A binder for this site must cover a broad, greasy helical surface, rich in phenylalanine, leucine and isoleucine, while accommodating the charged residues scattered along it. The target is a DUF2628 domain-containing protein from Alphaproteobacteria, and the binder is a 91-residue helical miniprotein. All structures and effects on binding here are a model's reasonable guesses, not measurements.

Target: MLTYCILRKKNDKNDLKILETGFSLSAFIFGPIWGVFKRLWLFSIIGFSLFFFSKLIYKETNLFYIFYLFSSISSFFWGFFARDLLILKLIENNFYPVKHINATSKENAIVQFLSEERNE

Starting binder: GGLLDRLLNMSEKEIEKLVKLESKAFGVKIDVKKIAKPASEEIRILKNSPRFKIMFKEFAKLMGDQLEKLAKEKGDDSEIVKAIIEILKDA

In silico complex, binder last:
Amino acid sequence: MLTYCILRKKNDKNDLKILETGFSLSAFIFGPIWGVFKRLWLFSIIGFSLFFFSKLIYKETNLFYIFYLFSSISSFFWGFFARDLLILKLIENNFYPVKHINATSKENAIVQFLSEERNE
Amino acid sequence: GGLLDRLLNMSEKEIEKLVKLESKAFGVKIDVKKIAKPASEEIRILKNSPRFKIMFKEFAKLMGDQLEKLAKEKGDDSEIVKAIIEILKDA
């Protein structure tokens, strides 16, 4: 069961986007690689910069724990906030959130949304 | 300014330089301008999101606090580690 955010385009009521919300295990595991696949360019650049900088600190100081510490915290950042960043990107591109729906699948979220909208 | 302010004020050209550096560092051929332009537009999204600003500072502070704790446990007095801790705490 996931919570889905349903967004509608301001100038085209028939243009709906349905996005998952909450923690993303795939974003947690893949980090900035996940961002590249989702076209989150700035965040992917930042994520790869953090990885590169962490490796540079390791080479300078030979302190392995800094690399693991920063990698772990970065993974949680991606897991907790990656999906929110996709929603924010849509909002900036003239979408607005209509409602959140708890459903077992994207298809069930769509069906429930359309059913609820018809009864309004 | 802190680290967040430096991020939010990056120009498209500064982003291009960073992408070029990452391309070299990872050995991957990248169309720098194709990535830098949409990345620079994403800065506007971040400037308009108070939640992101809070979240960025919280994660930076967490990194700084944890690094400081681990440096103390390891007896690490290096100046580079101290500088990194200060940068993260003042994000």

Each round mutates the best design so far, initially the starting binder, and is compared with it. Mutations come in pairs, so their individual effects remain inferences.

Round 1 puts arginine in place of Phe26, which lies against target Phe48 and Phe51, and leucine in place of Ala71, which grazes target Tyr65. Predicted binding is about the same, and neither is kept. Arg26 loses Phe51 but holds Phe48 and hydrogen-bonds to its backbone, perhaps an even trade. Leu71 hardly reaches the target.

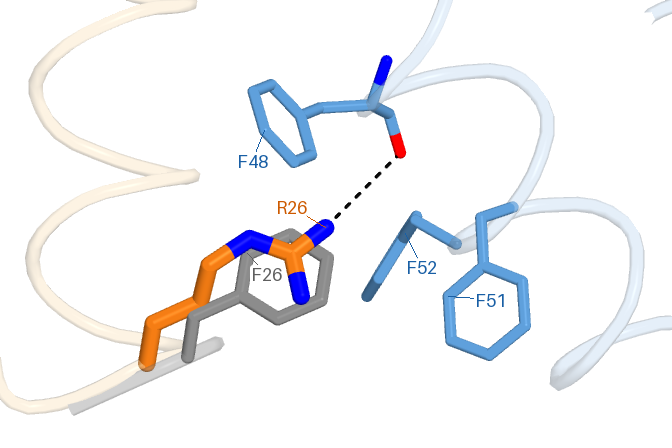
Arginine in place of Phe26 by target Phe48, Phe51 and Phe52, with the old side chain gray, the new orange and the target blue. These views use one predicted model apiece and draw its polar contacts as dashes; some don't hold up in repeat predictions, and the text doesn't count them.

Round 2 tries isoleucine in place of Val19, which touches target Ile45, and leucine in place of Lys74, which touches target Tyr65. The prediction hardly moves, and both are dropped. Each keeps its partner, suggesting that hydrocarbon contact is what these spots need.

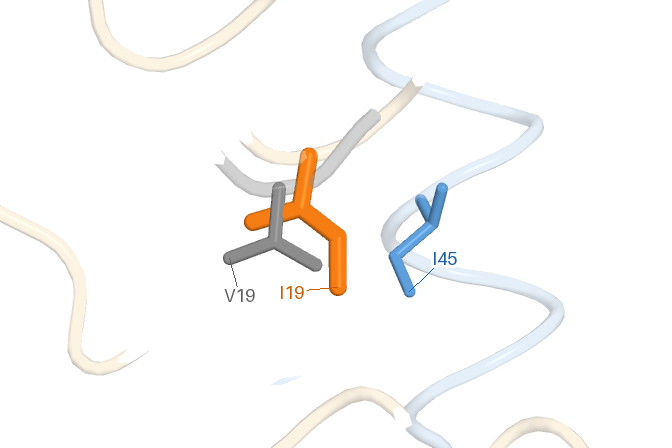
Isoleucine in place of Val19, beside target Ile45.

Round 3 has methionine in place of Ala39, which sits against target Trp41 and Leu42, and phenylalanine in place of Ala71, near target Tyr65. The pair is computed to be strongly unfavorable. Met39 extends to target Ile45, which binder Val19 loses, so crowding is plausible. Phe71 finds no lasting partner.

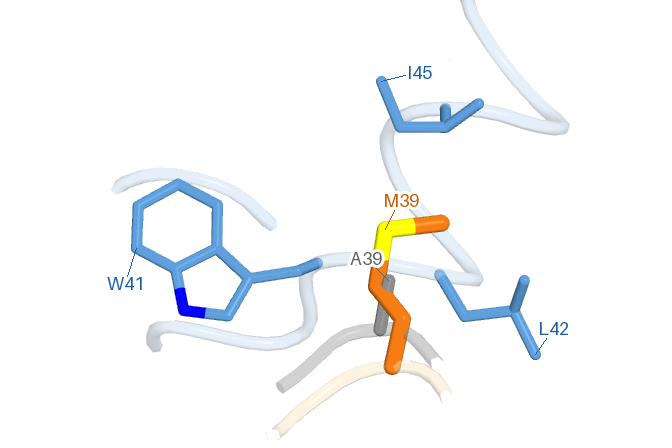
Methionine in place of Ala39, with target Trp41, Leu42 and Ile45.

Round 4 brings valine in place of binder Ile45, which meets target Leu88, Lys89 and Glu92, and lysine in place of Phe59, which covers target Ile73, Phe76, Phe77 and Phe81. This design is predicted to bind more weakly. Val45 retains only Glu92, and Lys59 only Phe81. Both shed packing, and a charge probably suits that aromatic patch poorly.

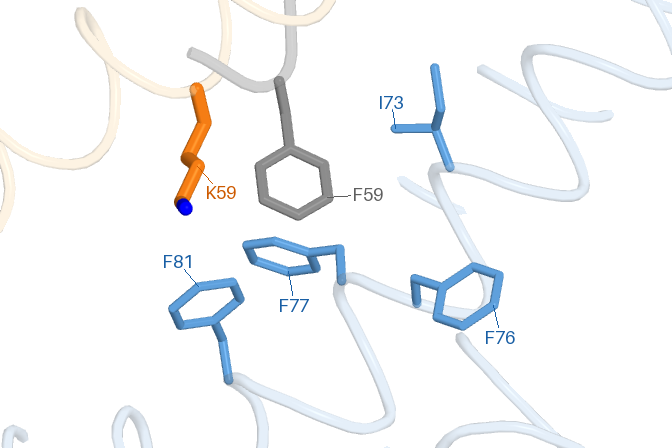
Lysine in place of Phe59, with target Ile73, Phe76, Phe77 and Phe81.

Round 5 tests tyrosine in place of Asn48 and isoleucine in place of binder Ser49, which brush target Glu92 and Leu88 respectively. The variant comes out behind in the prediction. Tyr48 has no stable contact, while Ile49 settles against Leu88. The contacts do not clearly explain the loss.

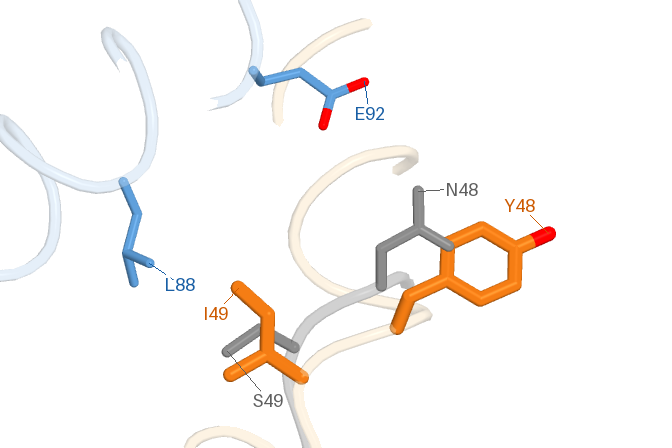
Tyrosine in place of Asn48 and isoleucine in place of Ser49, near target Leu88 and Glu92.

Round 6 puts alanine in place of Glu22 and lysine in place of Gln66. Glu22 lies along target Ile45 and Phe48 and hydrogen-bonds to the side chain and backbone of target Ser49; Gln66 touches target Leu69. The change is predicted to impair binding. Lys66 keeps Leu69, but Ala22 loses the glutamate's packing and hydrogen bonds, the likelier cost.

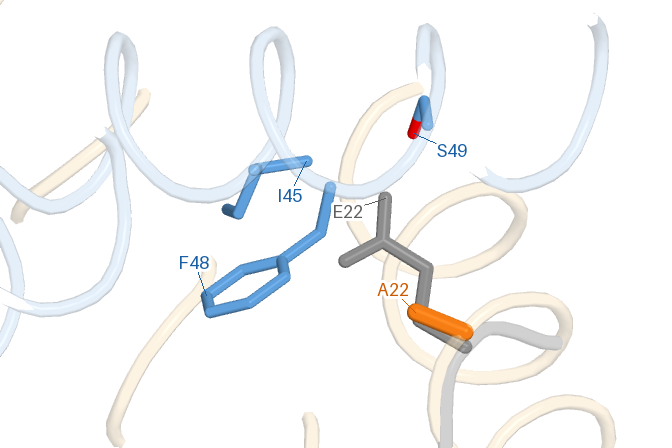
Alanine in place of Glu22, with target Ile45, Phe48 and Ser49.

Round 7 combines methionine in place of Glu42 with histidine in place of Phe59, the residue on the aromatic patch. Glu42 nestles against target Leu40, Trp41 and Leu42, hydrogen-bonds to the backbone of the latter two, and forms a salt bridge with target Lys89. Predicted binding is far worse, and the model cannot place the binder reliably. Methionine cannot reproduce the carboxylate's bonds, and histidine is more polar than phenylalanine; either could be responsible.

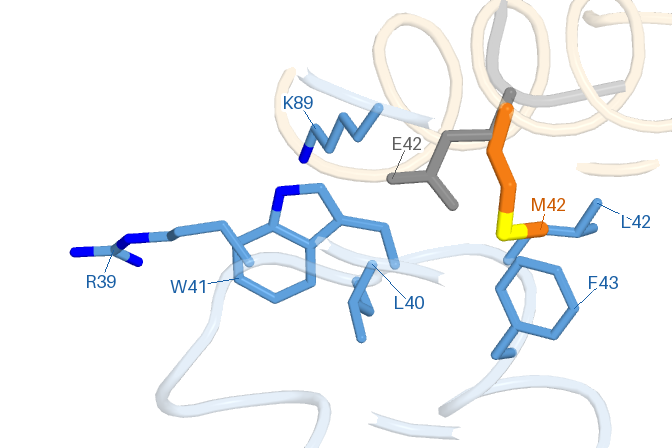
Methionine in place of Glu42, overlaid on the earlier pose, with target Trp41, Leu42 and Lys89.

Round 8 sets threonine in place of Ala39, next to target Trp41 and Leu42, and asparagine in place of Ile43, which also touches Leu42. The result is computed to be unfavorable. Thr39 trades Leu42 for target Ile45, and Asn43 only skims Leu42. Binder Leu46 also loses target Phe43, suggesting that helix 3 sits less snugly.

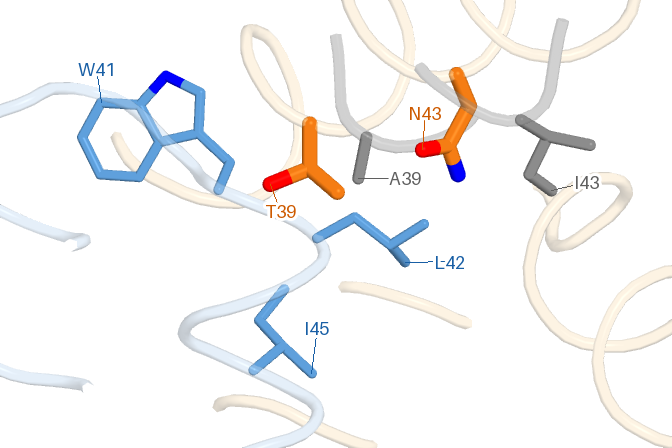
Threonine in place of Ala39 and asparagine in place of Ile43, with target Trp41, Leu42 and Ile45.

Round 9 uses tyrosine in place of that same Ala39 and histidine in place of Arg51, which forms a salt bridge with target Asp84. The design falls far behind in the prediction. His51 loses the bridge, and Tyr39 reaches target Ile45 while binder Val19 and Glu22 lose it. Every larger residue tried at 39 accompanies a loss, which suggests limited room.

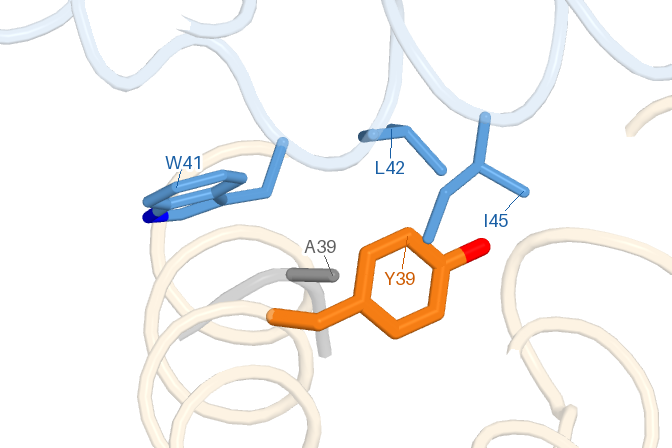
Tyrosine in place of Ala39, with target Trp41, Leu42 and Ile45.

Round 10 places aspartate in place of Glu42, the partner of target Lys89 and the Trp41 and Leu42 backbone, and tyrosine in place of Leu67, which contacts target Ile66 and Phe70. Binding is predicted to be weaker. Asp42 preserves the polar bonds but no longer packs against Leu40 or Trp41. Tyr67 meets target Leu69, Phe70 and Ile73, hydrogen-bonding to the Phe70 backbone, while binder Leu62, Gln66 and Leu88 lose contacts. Shorter reach at 42 or bulk at 67 could explain this.

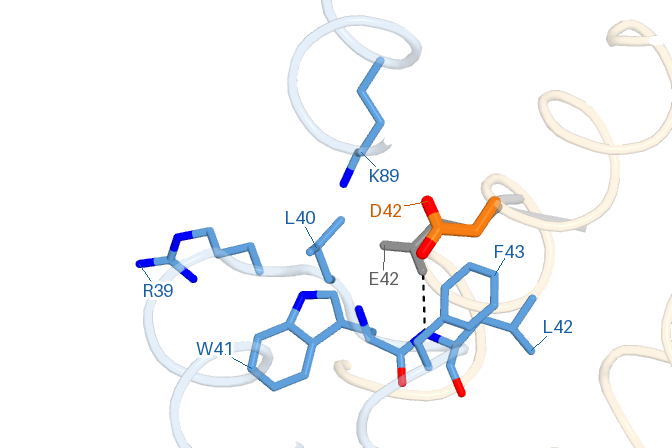
Aspartate in place of Glu42, with target Leu40, Trp41, Leu42 and Lys89.

Round 11 tries leucine in place of Val19, on target Ile45, and leucine in place of binder Ile45, on target Leu88, Lys89 and Glu92. The prediction is essentially level, so neither is retained. Both leucines keep those partners, apparently supplying equivalent nonpolar surface.

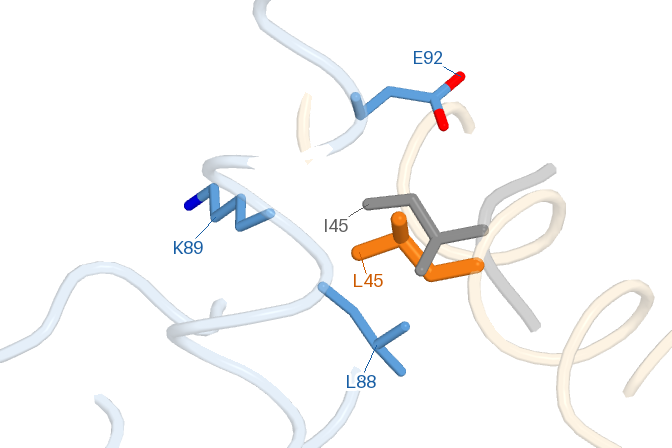
Leucine in place of binder Ile45, with target Leu88, Lys89 and Glu92.

Round 12 introduces isoleucine in place of Leu18, which touches target Ile45, and alanine in place of Ile84, which touches target Ile57. The pair is predicted to improve binding, and both mutations are carried forward. Ile18 makes only glancing contact, and Ala84 now meets target Phe53. Binder Asn48 gains a hydrogen bond to target Glu92, and binder Met63 reaches target Ser74. Less bulk at 84 may let the helices settle differently.

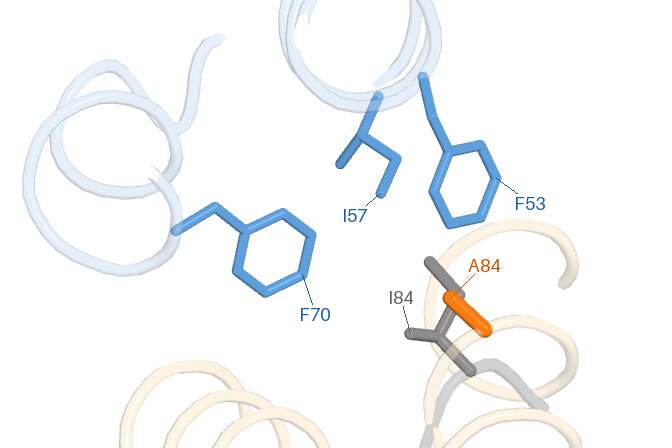
Alanine in place of Ile84, with target Phe53, Ile57 and Phe70.

Round 13 puts asparagine in place of binder Ser49, which grazes target Leu88, and arginine in place of binder Phe52, now against target Phe43, Phe77 and Leu85. The variant is predicted to bind more tightly and becomes the best design so far. Both new residues rest on Leu88, and Arg52 forms a salt bridge with target Asp84. Binder Phe56 takes over Phe43 and Phe77, so the charge pair probably comes with little loss of aromatic cover.

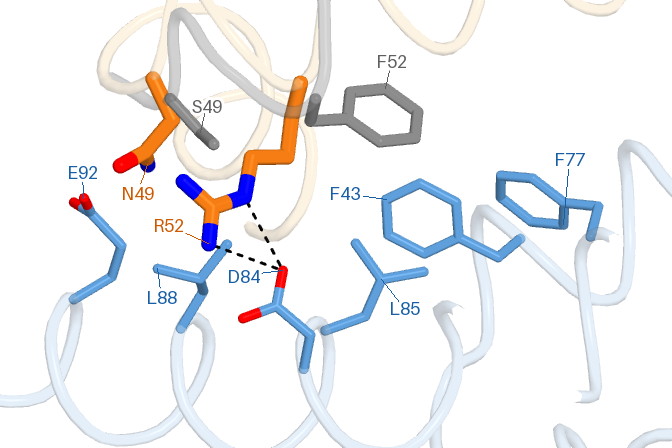
Arginine in place of Phe52 and asparagine in place of Ser49, with target Phe43, Phe77, Asp84 and Leu88.

Round 14 has glutamine in place of binder Ile45, now touching target Phe43, Leu88 and Lys89, and asparagine in place of Arg52, the partner of target Asp84 and Leu88. This is computed to be unfavorable. Gln45 touches only Lys89 and Glu92, and Asn52 loses the salt bridge, although binder Arg51 picks it up. Binder Leu46 and Phe56 also leave Phe43, so lost hydrophobic packing is a likely cost.

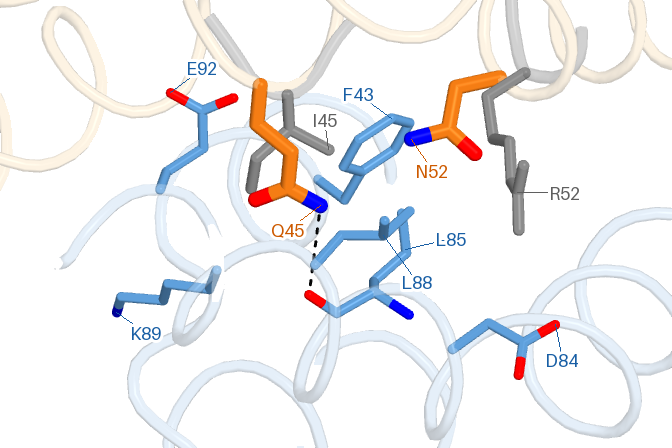
Glutamine in place of Ile45 and asparagine in place of Arg52, with target Phe43, Asp84, Leu88 and Lys89.

Round 15 pairs arginine in place of Leu67, on target Phe70, with isoleucine in place of Lys74, on target Leu63 and Tyr65. The design is predicted to bind far worse, with no dependable binding geometry. Since leucine was tolerated at 74, the main suspect is a long, charged side chain in the greasy surroundings of 67.

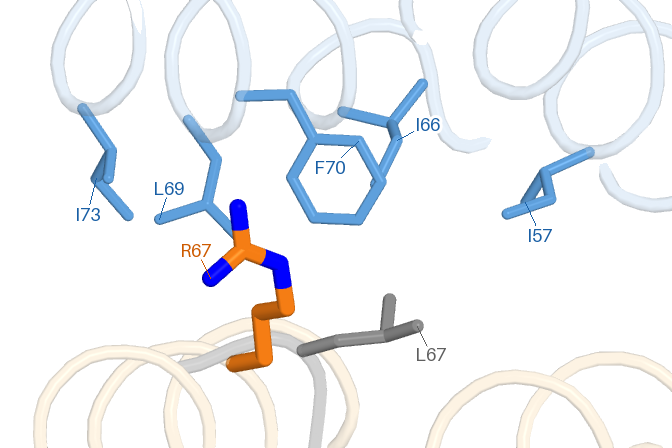
Arginine in place of Leu67, overlaid on the earlier pose, with target Ile66, Phe70 and Ile73.

Round 16 tests isoleucine in place of Phe26, on target Phe48, and threonine in place of Ile43, now just brushing target Leu42. Predicted binding is little changed, and neither is adopted. Ile26 touches target Phe48 and Phe52, and Thr43 meets Leu42. As in round 1, position 26 seems not to require a ring.

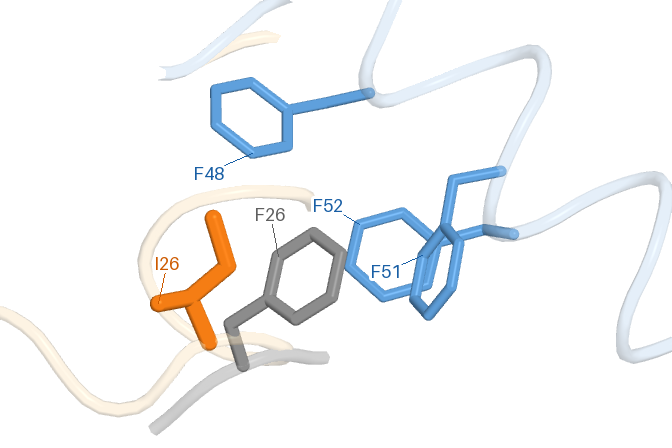
Isoleucine in place of Phe26, with target Phe48, Phe51 and Phe52.

Round 17 brings isoleucine in place of Leu46, on target Phe43, and serine in place of Asp76, on target Leu63. The variant comes out about even in the prediction and is set aside. Ile46 keeps Phe43, while Ser76 only skims target Thr61 and Leu63, suggesting that this loop contact matters little.

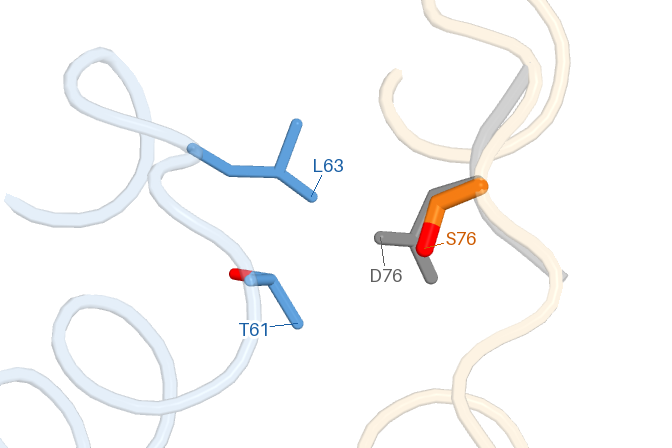
Serine in place of Asp76, near target Thr61 and Leu63.

Round 18 puts tyrosine in place of Glu42, still bonded to target Trp41, Leu42 and Lys89, and isoleucine in place of Leu62, on target Ile73. The pair is predicted to impair binding severely, and the binder's placement becomes uncertain. Losing the carboxylate is the likely cause: methionine and tyrosine both accompany large losses, and aspartate a smaller one.

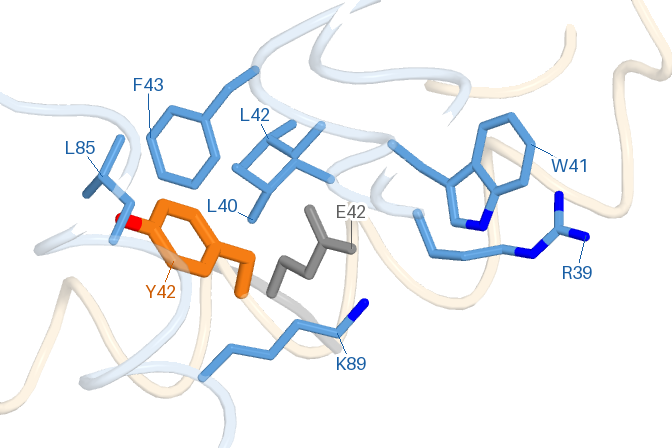
Tyrosine in place of Glu42, overlaid on the earlier pose, with target Trp41, Leu42 and Lys89.

The best design overall comes from round 13 and carries Ile18, Asn49, Arg52 and Ala84. It is predicted to bind far better than the start, with a confidently modelled interface.

Final binder: GGLLDRLLNMSEKEIEKIVKLESKAFGVKIDVKKIAKPASEEIRILKNNPRRKIMFKEFAKLMGDQLEKLAKEKGDDSEIVKAAIEILKDA

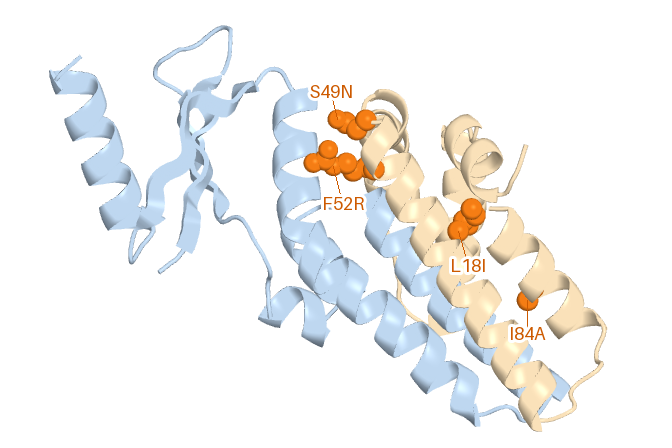
The final complex, with the target pale blue, the binder pale orange and the changed side chains as orange spheres.

The predictions favor a hydrophobic binder face with well-placed polar anchors. Glutamate at binder position 42 suits the target's Trp41 and Leu42 backbone and Lys89, glutamate at 22 suits target Ser49, and arginine at 52 suits target Asp84. Between them, the preferred packing comes from isoleucine or leucine at 45 against target Leu88, phenylalanines at 56 and 59 around target Phe77, and leucine at 67 against target Phe70. Alanine is favored at 39 and, alongside Ile18, at 84. Positions 19, 26, 74 and 76 appear more forgiving. The predictions argue against bulk at 39, polar or charged residues at 59 and 67, a shorter or polar residue at 45, and giving up either anchoring glutamate.